Scientist: The binder covers a short helix and neighbouring loops near the C-terminus of methylated-DNA-[protein]-cysteine S-methyltransferase from Burkholderiales.

The target sequence is: MSPDAPLNADAHEAAWGHALFDTALGPCGIAWGPGGIAAVQLPEADAPATQARLLRGLGQGTYPQVLPPAVPPAVVRHAIVGIQGLLAGQALDLREVPLDMSGVSAFHQQVYAIARAIPPGQTRTYGEVAEQLGSKGLSRAVGQALGLNPFAPVVPCHRVLAAGDKPGGFSAGGGALTKMRMLQIEGACLGGTRSLFGNAD

The starting minibinder is: MPKATPEQKAELLRFLKDINDPELRERGKRLIELLDQAEYKRFKRFHRYVKRNDLTPSEADQMFEIFFDSLEKLVAKREAEEANQ

Backbone model:
């Protein structure tokens, strides 16, 4: 397909699919369709649990209820390699990975855009993200958006941390342990002024 | 930076009861002896985070291990800087 043609110019129908792939943190899942990457699932207890969580999340959204296992197309393979590298400690920028935002509200898309701009090893607080959106009063809504993030770690919600008395939000998939592991891999300070643990006395 | 007080160290030692691996617990005891005031506060914040999350015993041990790795690096950096004074 020519680089100047629409993605689907030579395809008869856009294809949906999913695959599992191994990373340093364990098995991950990825789903895709005509608009790009539809979801990424960080490891659950094992590969079947990860696959089930990936597909259950999609079945509750605007995507097809059933995605077959498939060989990833080139753009998805590049995303897989990027995720594998990032989780192995490589300083990779995943900002170019095409994400299908069609089922994502405008507010959530704004939150995810800010999060995507945070480089590996750096962090922001929920309040700082909220302030960039216009008011620190949006911090709870920012946390909710990041907790519903279907694209971790391409949207790196693990880099957004609690401040003060606010509880640390969970990234989609993996929970608190996975968030700590990703920050450790990226060399982020785990107790500095921007703390995973909050700043409560 | 002043070292953590005996009362602060005793507080942190009680947090080690959440660790199931005895070697990890002993590692924690040795680390606590080395902490300054800022490092003590980091440990308190970490423990609050552990308690706020619904962790299995294995997950808690893994979180302590990750935290000790990070905290040991901070202590080692501080001690190296003090030795260069």
């Amino acid at each position: 397909m020519s680089p100047d043609a629409p993605l689907n110019a030579d395809a008869h129908e856009a294809a949906w699919g999913h695959a599992l792939f191994d990373t340093a943190l364990g098995p991950c899942g990825i789903a895709w369709g005509p608009g790009g990457i539809a979801a990424v699932q960080l490891p659950e207890a094992d590969a079947p649990a990860t696959q089930a969580r990936l597909l259950r999340g999609l079945g509750q959204g605007t995507y097809p209820q059933v995605l077959p296992p498939a060989v990833p197309p080139a753009v998805v393979r590049h995303a897989i390699v990027g995720i594998q590298g990032l989780l192995a400690g490589q300083a990779l920028d995943l900002r170019e990975v095409p994400l299908d935002m069609s089922g994502v509200s405008a507010f959530h898309q704004q939150v995810y855009a800010i999060a995507r701009a945070i480089p590996p090893g750096q962090t922001r607080t929920y309040g700082e993200v909220a302030e960039q959106l216009g008011s620190k009063g949006l911090s709870r809504a920012v946390g909710q958006a990041l907790g519903l993030n279907p694209f971790a770690p391409v949207v790196p919600c693990h880099r957004v941390l609690a401040a003060g008395d606010k509880p640390g939000g969970f990234s989609a998939g993996g929970g608190a342990l996975t968030k700590m592991r990703m920050l450790q891999i990226e060399g982020a300070c785990l107790g500095g002024t921007r703390s995973l643990f909050g700043n409560a006395d | 930076m002043p070292k953590a007080t005996p009362e602060q160290k005793a507080e942190l030692l009680r947090f080690l009861k959440d660790i199931n691996d005895p070697e990890l617990r002993e590692r924690g005891k040795r680390l606590i002896e080395l902490l300054d005031q800022a490092e003590y506060k980091r440990f308190k914040r970490f423990h609050r985070y552990v308690k706020r999350n619904d962790l299995t015993p294995s997950e808690a041990d893994q979180m302590f291990e990750i935290f000790f790795d990070s905290l040991e690096k901070l202590v080692a950096k501080r001690e190296a800087e003090e030795a260069n004074q």

How do they meet?

Colleague: Binder helices 3 and 4 lie against a largely hydrophobic patch that includes Ala176, Leu177 and Met180 on the target helix and Phe197 in a loop. Residues numbered above 85 are the target's, and the others we discuss are the binder's. All structures and binding outcomes here are computed, not measured.

Scientist: Taking that design as the baseline, what happens with Arg45 to Gln and Ser70 to Phe?

Colleague: Predicted affinity falls. Arg45, on helix 3, lies against Phe197 and hydrogen-bonds to the Gly191 backbone, while Ser70, on helix 4, just grazes Leu190. The mutant cannot be placed reliably, and neither change can be singled out.

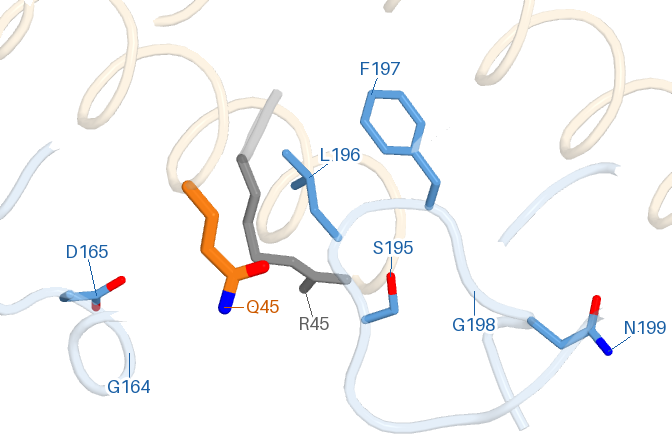
Arg45 to Gln, with the old side chain gray, the new one orange, and target residues including Leu196, Phe197 and Gly198 blue. Throughout, dashed lines are the polar contacts of just the one model drawn; only those that persist from model to model count as bonds in the text.

Scientist: And Ser70 to Ala?

Colleague: Computed binding goes up sharply. Ala70 settles against Leu190, whose hydrocarbon side chain probably prefers a methyl to a hydroxyl. Phe67 gains contact with Met180 and Leu190, and Arg42 bonds to the Leu190 backbone, though Arg42's packing and Arg45's bond at Gly191 go. This mutant becomes the baseline.

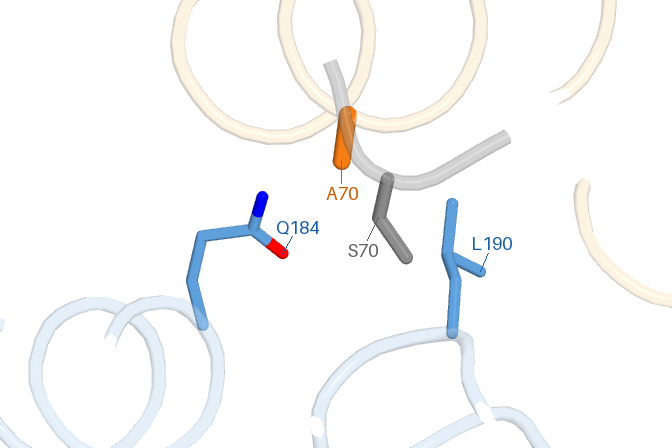
Ser70 to Ala, with target Gln184 and Leu190.

Scientist: What about Arg45 to Leu with Asn53 to Arg?

Colleague: That mutant is far inferior by the score. In the baseline, Arg45 touches Phe197 and Gly198 and bonds to the latter's backbone, while Asn53, in the loop between the helices, meets Ala176. Leucine's side chain cannot make that bond, but without a trustworthy pose the cause stays open.

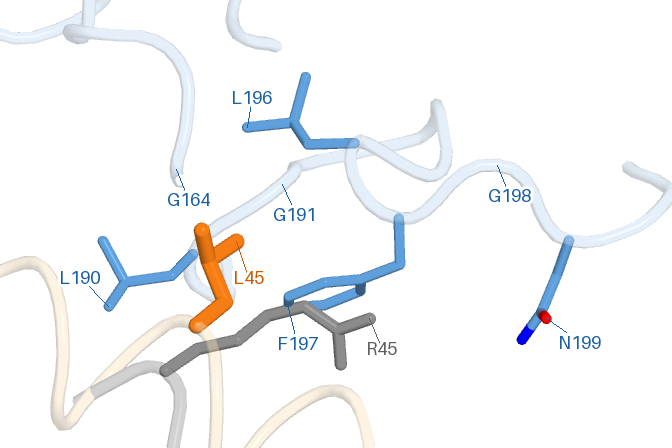
Arg45 to Leu, with target residues including Phe197 and Gly198.

Scientist: Arg45 to Thr by itself?

Colleague: It is predicted to weaken binding greatly. Threonine still touches Phe197 but no longer reaches Gly198, and Phe67 leaves Met180. A short, branched side chain seems unable to span this loop as arginine does.

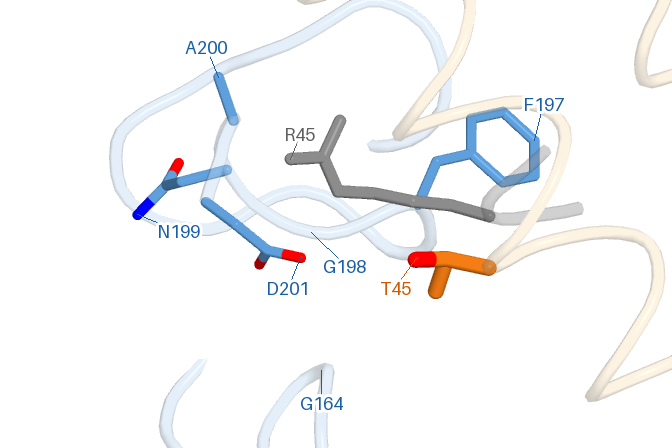
Arg45 to Thr, with target Gly164 and Phe197 through Asp201.

Scientist: Next door on helix 3, what does Phe46 to Leu do?

Colleague: Predicted affinity falls steeply. The ring bridges Met180 and Phe197, whereas leucine keeps only Phe197. Arg42 and Arg45 also lose their backbone bonds, and Phe67 parts from Leu190. Hydrophobicity alone appears insufficient without the ring's size and shape.

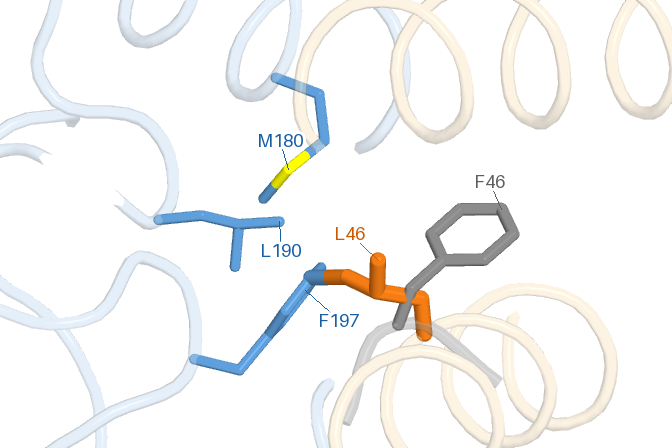
Phe46 to Leu, with target Met180, Leu190 and Phe197.

Scientist: And Phe46 to Leu together with Tyr49 to Ala?

Colleague: Computed binding goes far down. Tyr49, a turn further along, rests on Ala176, Leu196 and Phe197 and bonds to the Ala176 backbone. Alanine offers neither ring nor hydroxyl, and no convincing complex emerges, though the leucine is already costly alone.

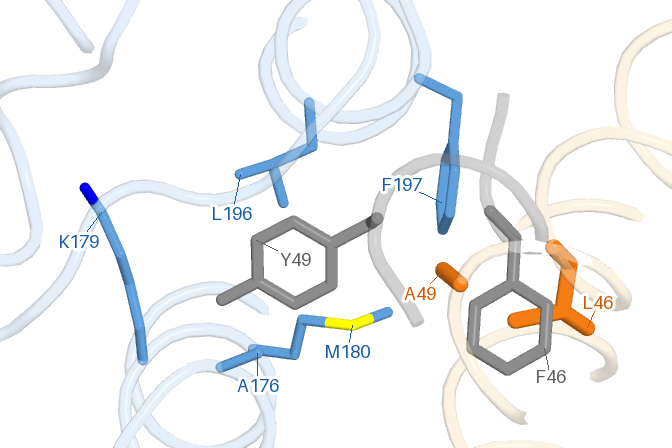
Tyr49 to Ala and Phe46 to Leu, with target residues including Ala176, Met180 and Phe197.

Scientist: On helix 4, how about Glu59 to Leu and Phe67 to Ala?

Colleague: The pair is predicted to weaken binding severely, leaving the pose uncertain. Glu59 has no consistent partner in the baseline, while Phe67 contacts Met180, Leu190 and Phe197. Losing that ring is a plausible cause, but this mutant does not isolate it.

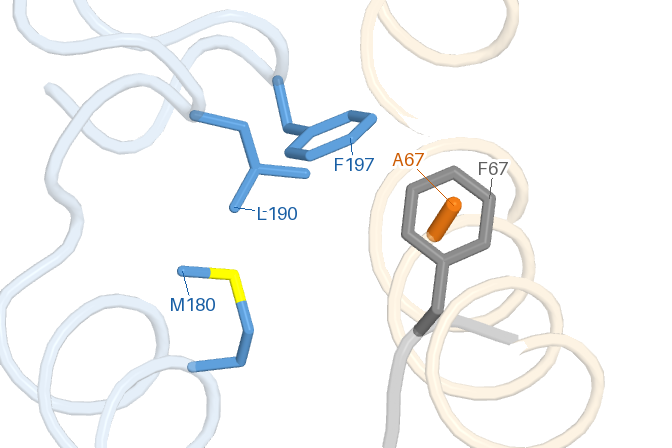
Phe67 to Ala, with target Met180, Leu190 and Phe197.

Scientist: What comes of Tyr49 to Phe with Ala70 to Thr?

Colleague: By the score it is much inferior, with no dependable placement. One change removes the hydroxyl that bonds to Ala176, and the other puts a larger, polar group where alanine meets Leu190. Either could matter.

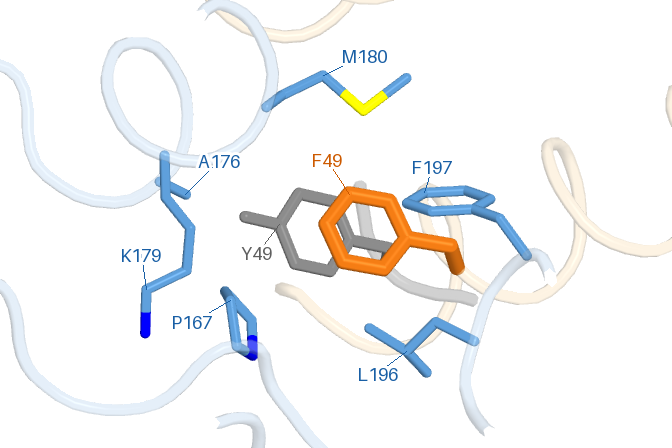
Tyr49 to Phe, with target residues including Pro167, Ala176 and Phe197.

Scientist: And Tyr49 to Phe alone?

Colleague: Predicted affinity falls sharply here too. The ring remains, yet the binder finds no clear position. Since only the hydroxyl is missing, its bond to the Ala176 backbone probably helps anchor helix 3.

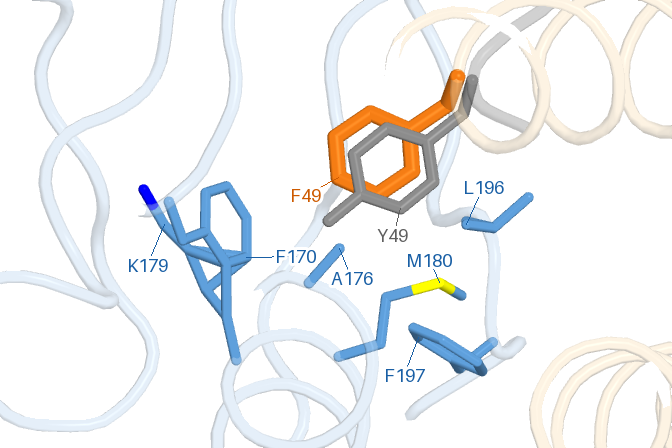
Tyr49 to Phe, with target residues including Phe170, Ala176 and Met180.

Scientist: How does Phe46 to Arg fare?

Colleague: Computed binding goes down a long way. The new contacts are unresolved, but a charge between Met180 and Phe197 would likely be costly to bury, as neither side chain can neutralize it.

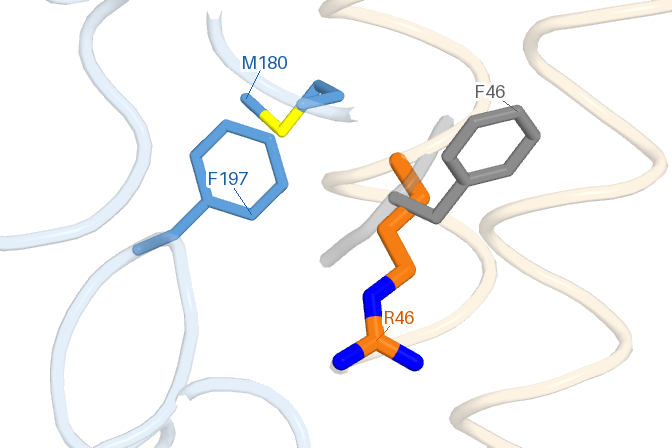
Phe46 to Arg, with target Met180 and Phe197.

Scientist: Asn53 to Ala with Phe67 to Leu?

Colleague: This mutant is far inferior by the score. Ala53 only brushes Phe170 and Ala176, and Leu67 holds none of the ring's contacts. Arg48 and Tyr49 gain backbone bonds to Gly164 and Ala162 respectively, but Arg45 loses its Phe197 packing and Gly198 bond, and Tyr49 its Ala176 packing. Together, the smaller side chains seem to unsettle the interface.

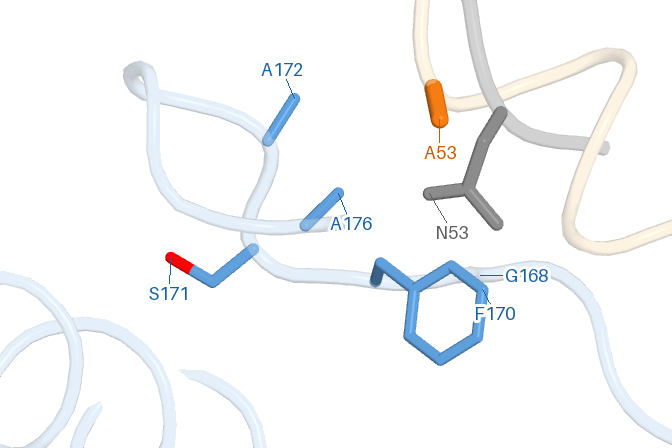
Asn53 to Ala, with target residues including Phe170 and Ala176.

Scientist: What does Arg45 to Leu do alone?

Colleague: It is predicted to weaken binding substantially. The binder shifts, leaving Leu45 skimming Gly164. Phe197 now meets Ala70 instead of Phe46 and Tyr49, and Arg42's bond to Leu190 disappears. Arginine may help keep the target loop aligned with those binder rings.

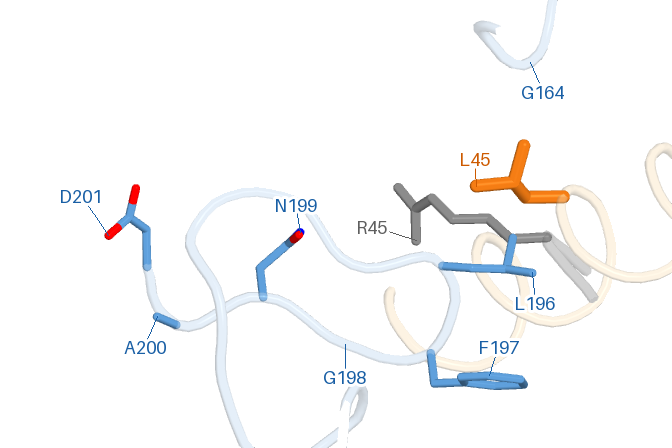
Arg45 to Leu, with target Gly164 and Leu196 through Asp201.

Scientist: And Arg45 to Asp plus Glu59 to Ile?

Colleague: Predicted affinity falls heavily, and no reliable arrangement appears. Aspartate is short, negative and unable to donate arginine's hydrogen bond. Glu59 has no stable contact to lose, though its replacement may also contribute.

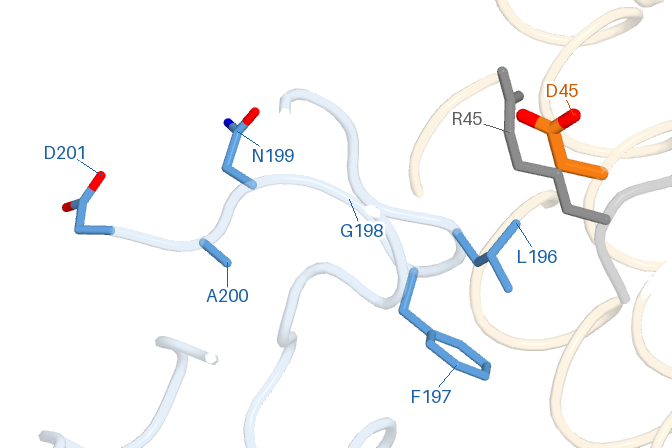
Arg45 to Asp, with target Leu196 through Asp201.

Scientist: What about Arg45 to His?

Colleague: Computed binding goes down markedly. Histidine lies on Phe197 and bonds to its backbone instead of Gly198's, while Arg42 gains Ala200 and Phe67 loses Met180. These contacts hardly explain so large a drop, but a backbone bond alone is apparently not enough.

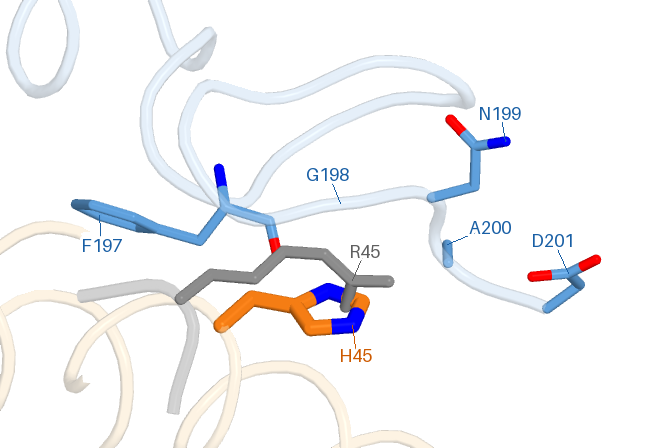
Arg45 to His, with target Phe197 through Asp201.

Scientist: In the binder loop, what follows from Asn53 to Ser and Leu55 to Ser?

Colleague: Predicted affinity rises. Position 53 eases away from Ala176, and position 55 still only grazes it. Tyr49 gains Met180, Leu74 reaches Leu190, and Arg45 bonds to the Leu196 backbone, although Phe67 loses Met180. Small polar loop residues may let the helices seat better, but neither change earns separate credit. Both join Ala70 in the baseline.

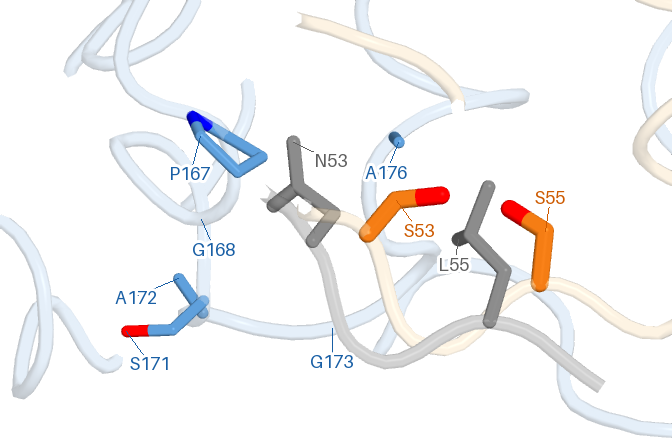
Asn53 to Ser and Leu55 to Ser, with target residues including Ser171, Ala172 and Ala176.

Scientist: And Arg45 to Ala with Ser55 to Leu?

Colleague: The score puts it far below the baseline. Ala45 retains Phe197 but lacks arginine's Asp165 contact and Leu196 bond. Arg48 picks up Asp165 and Phe67 regains Met180, while the new Tyr49 and Leu74 contacts vanish. This fits the other Arg45 replacements, though restoring Leu55 may share the blame.

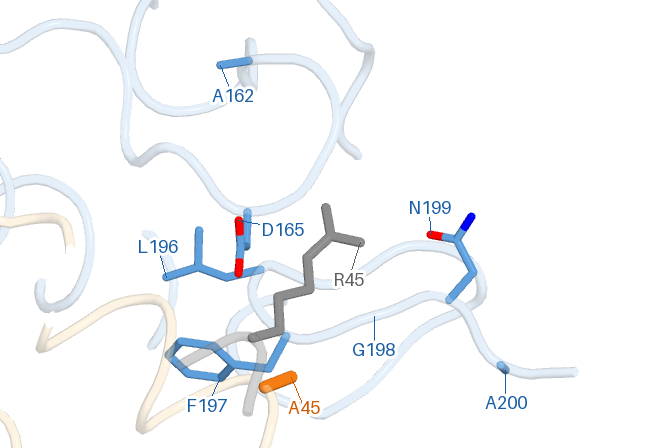
Arg45 to Ala, with target residues including Asp165, Leu196 and Phe197.

Scientist: How about Phe46 to Asn with Arg52 to Ile?

Colleague: Those changes are predicted to weaken binding greatly. A small polar amide replaces the ring between Met180 and Phe197, and isoleucine replaces the long helix 3 side chain resting on Pro167. Their effects cannot be separated, and the mutant's position is uncertain.

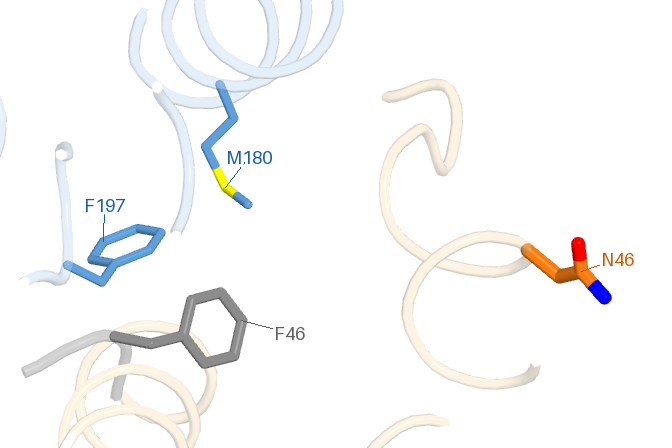
Phe46 to Asn, laid onto the baseline's pose, with target Met180 and Phe197.

Scientist: Which design comes out best overall?

Colleague: The one carrying Ser70 to Ala, Asn53 to Ser and Leu55 to Ser. It is far superior to the start by the score, with a confidently predicted interface.

Its sequence is: MPKATPEQKAELLRFLKDINDPELRERGKRLIELLDQAEYKRFKRFHRYVKRSDSTPSEADQMFEIFFDALEKLVAKREAEEANQ

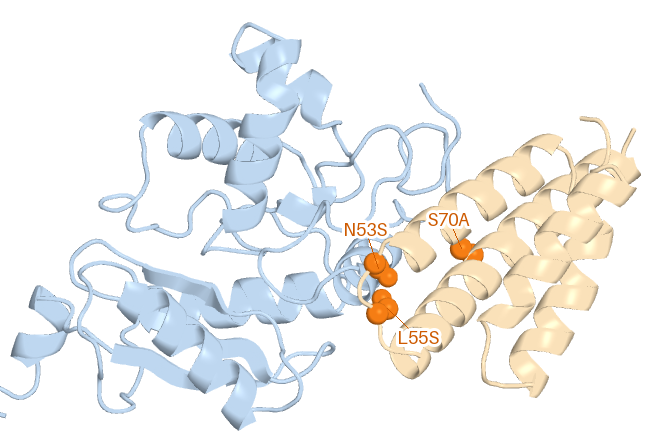
The whole final complex, with the target pale blue, the binder pale orange and the changed side chains as orange spheres.

Scientist: So what does this target want from a binder?

Colleague: The predictions favor an aromatic core around Met180 and Phe197: phenylalanine at 46, tyrosine at 49 with its hydroxyl reaching the Ala176 backbone, and probably phenylalanine at 67, which is only changed in pairs. Met63 and Ile66 add hydrophobic packing on the target helix, and alanine at 70 suits Leu190, alongside Leu71 and Leu74. At the edge, they favor arginine at 45 for its apparent combination of reach, packing and hydrogen bonding, and serines together at 53 and 55. The modelled salt bridge from Arg48 to Asp165 and hydrogen bond from Gln62 to Arg181 remain untested. The predictions argue against replacing Arg45, removing Tyr49's hydroxyl, or putting a smaller or charged side chain at 46.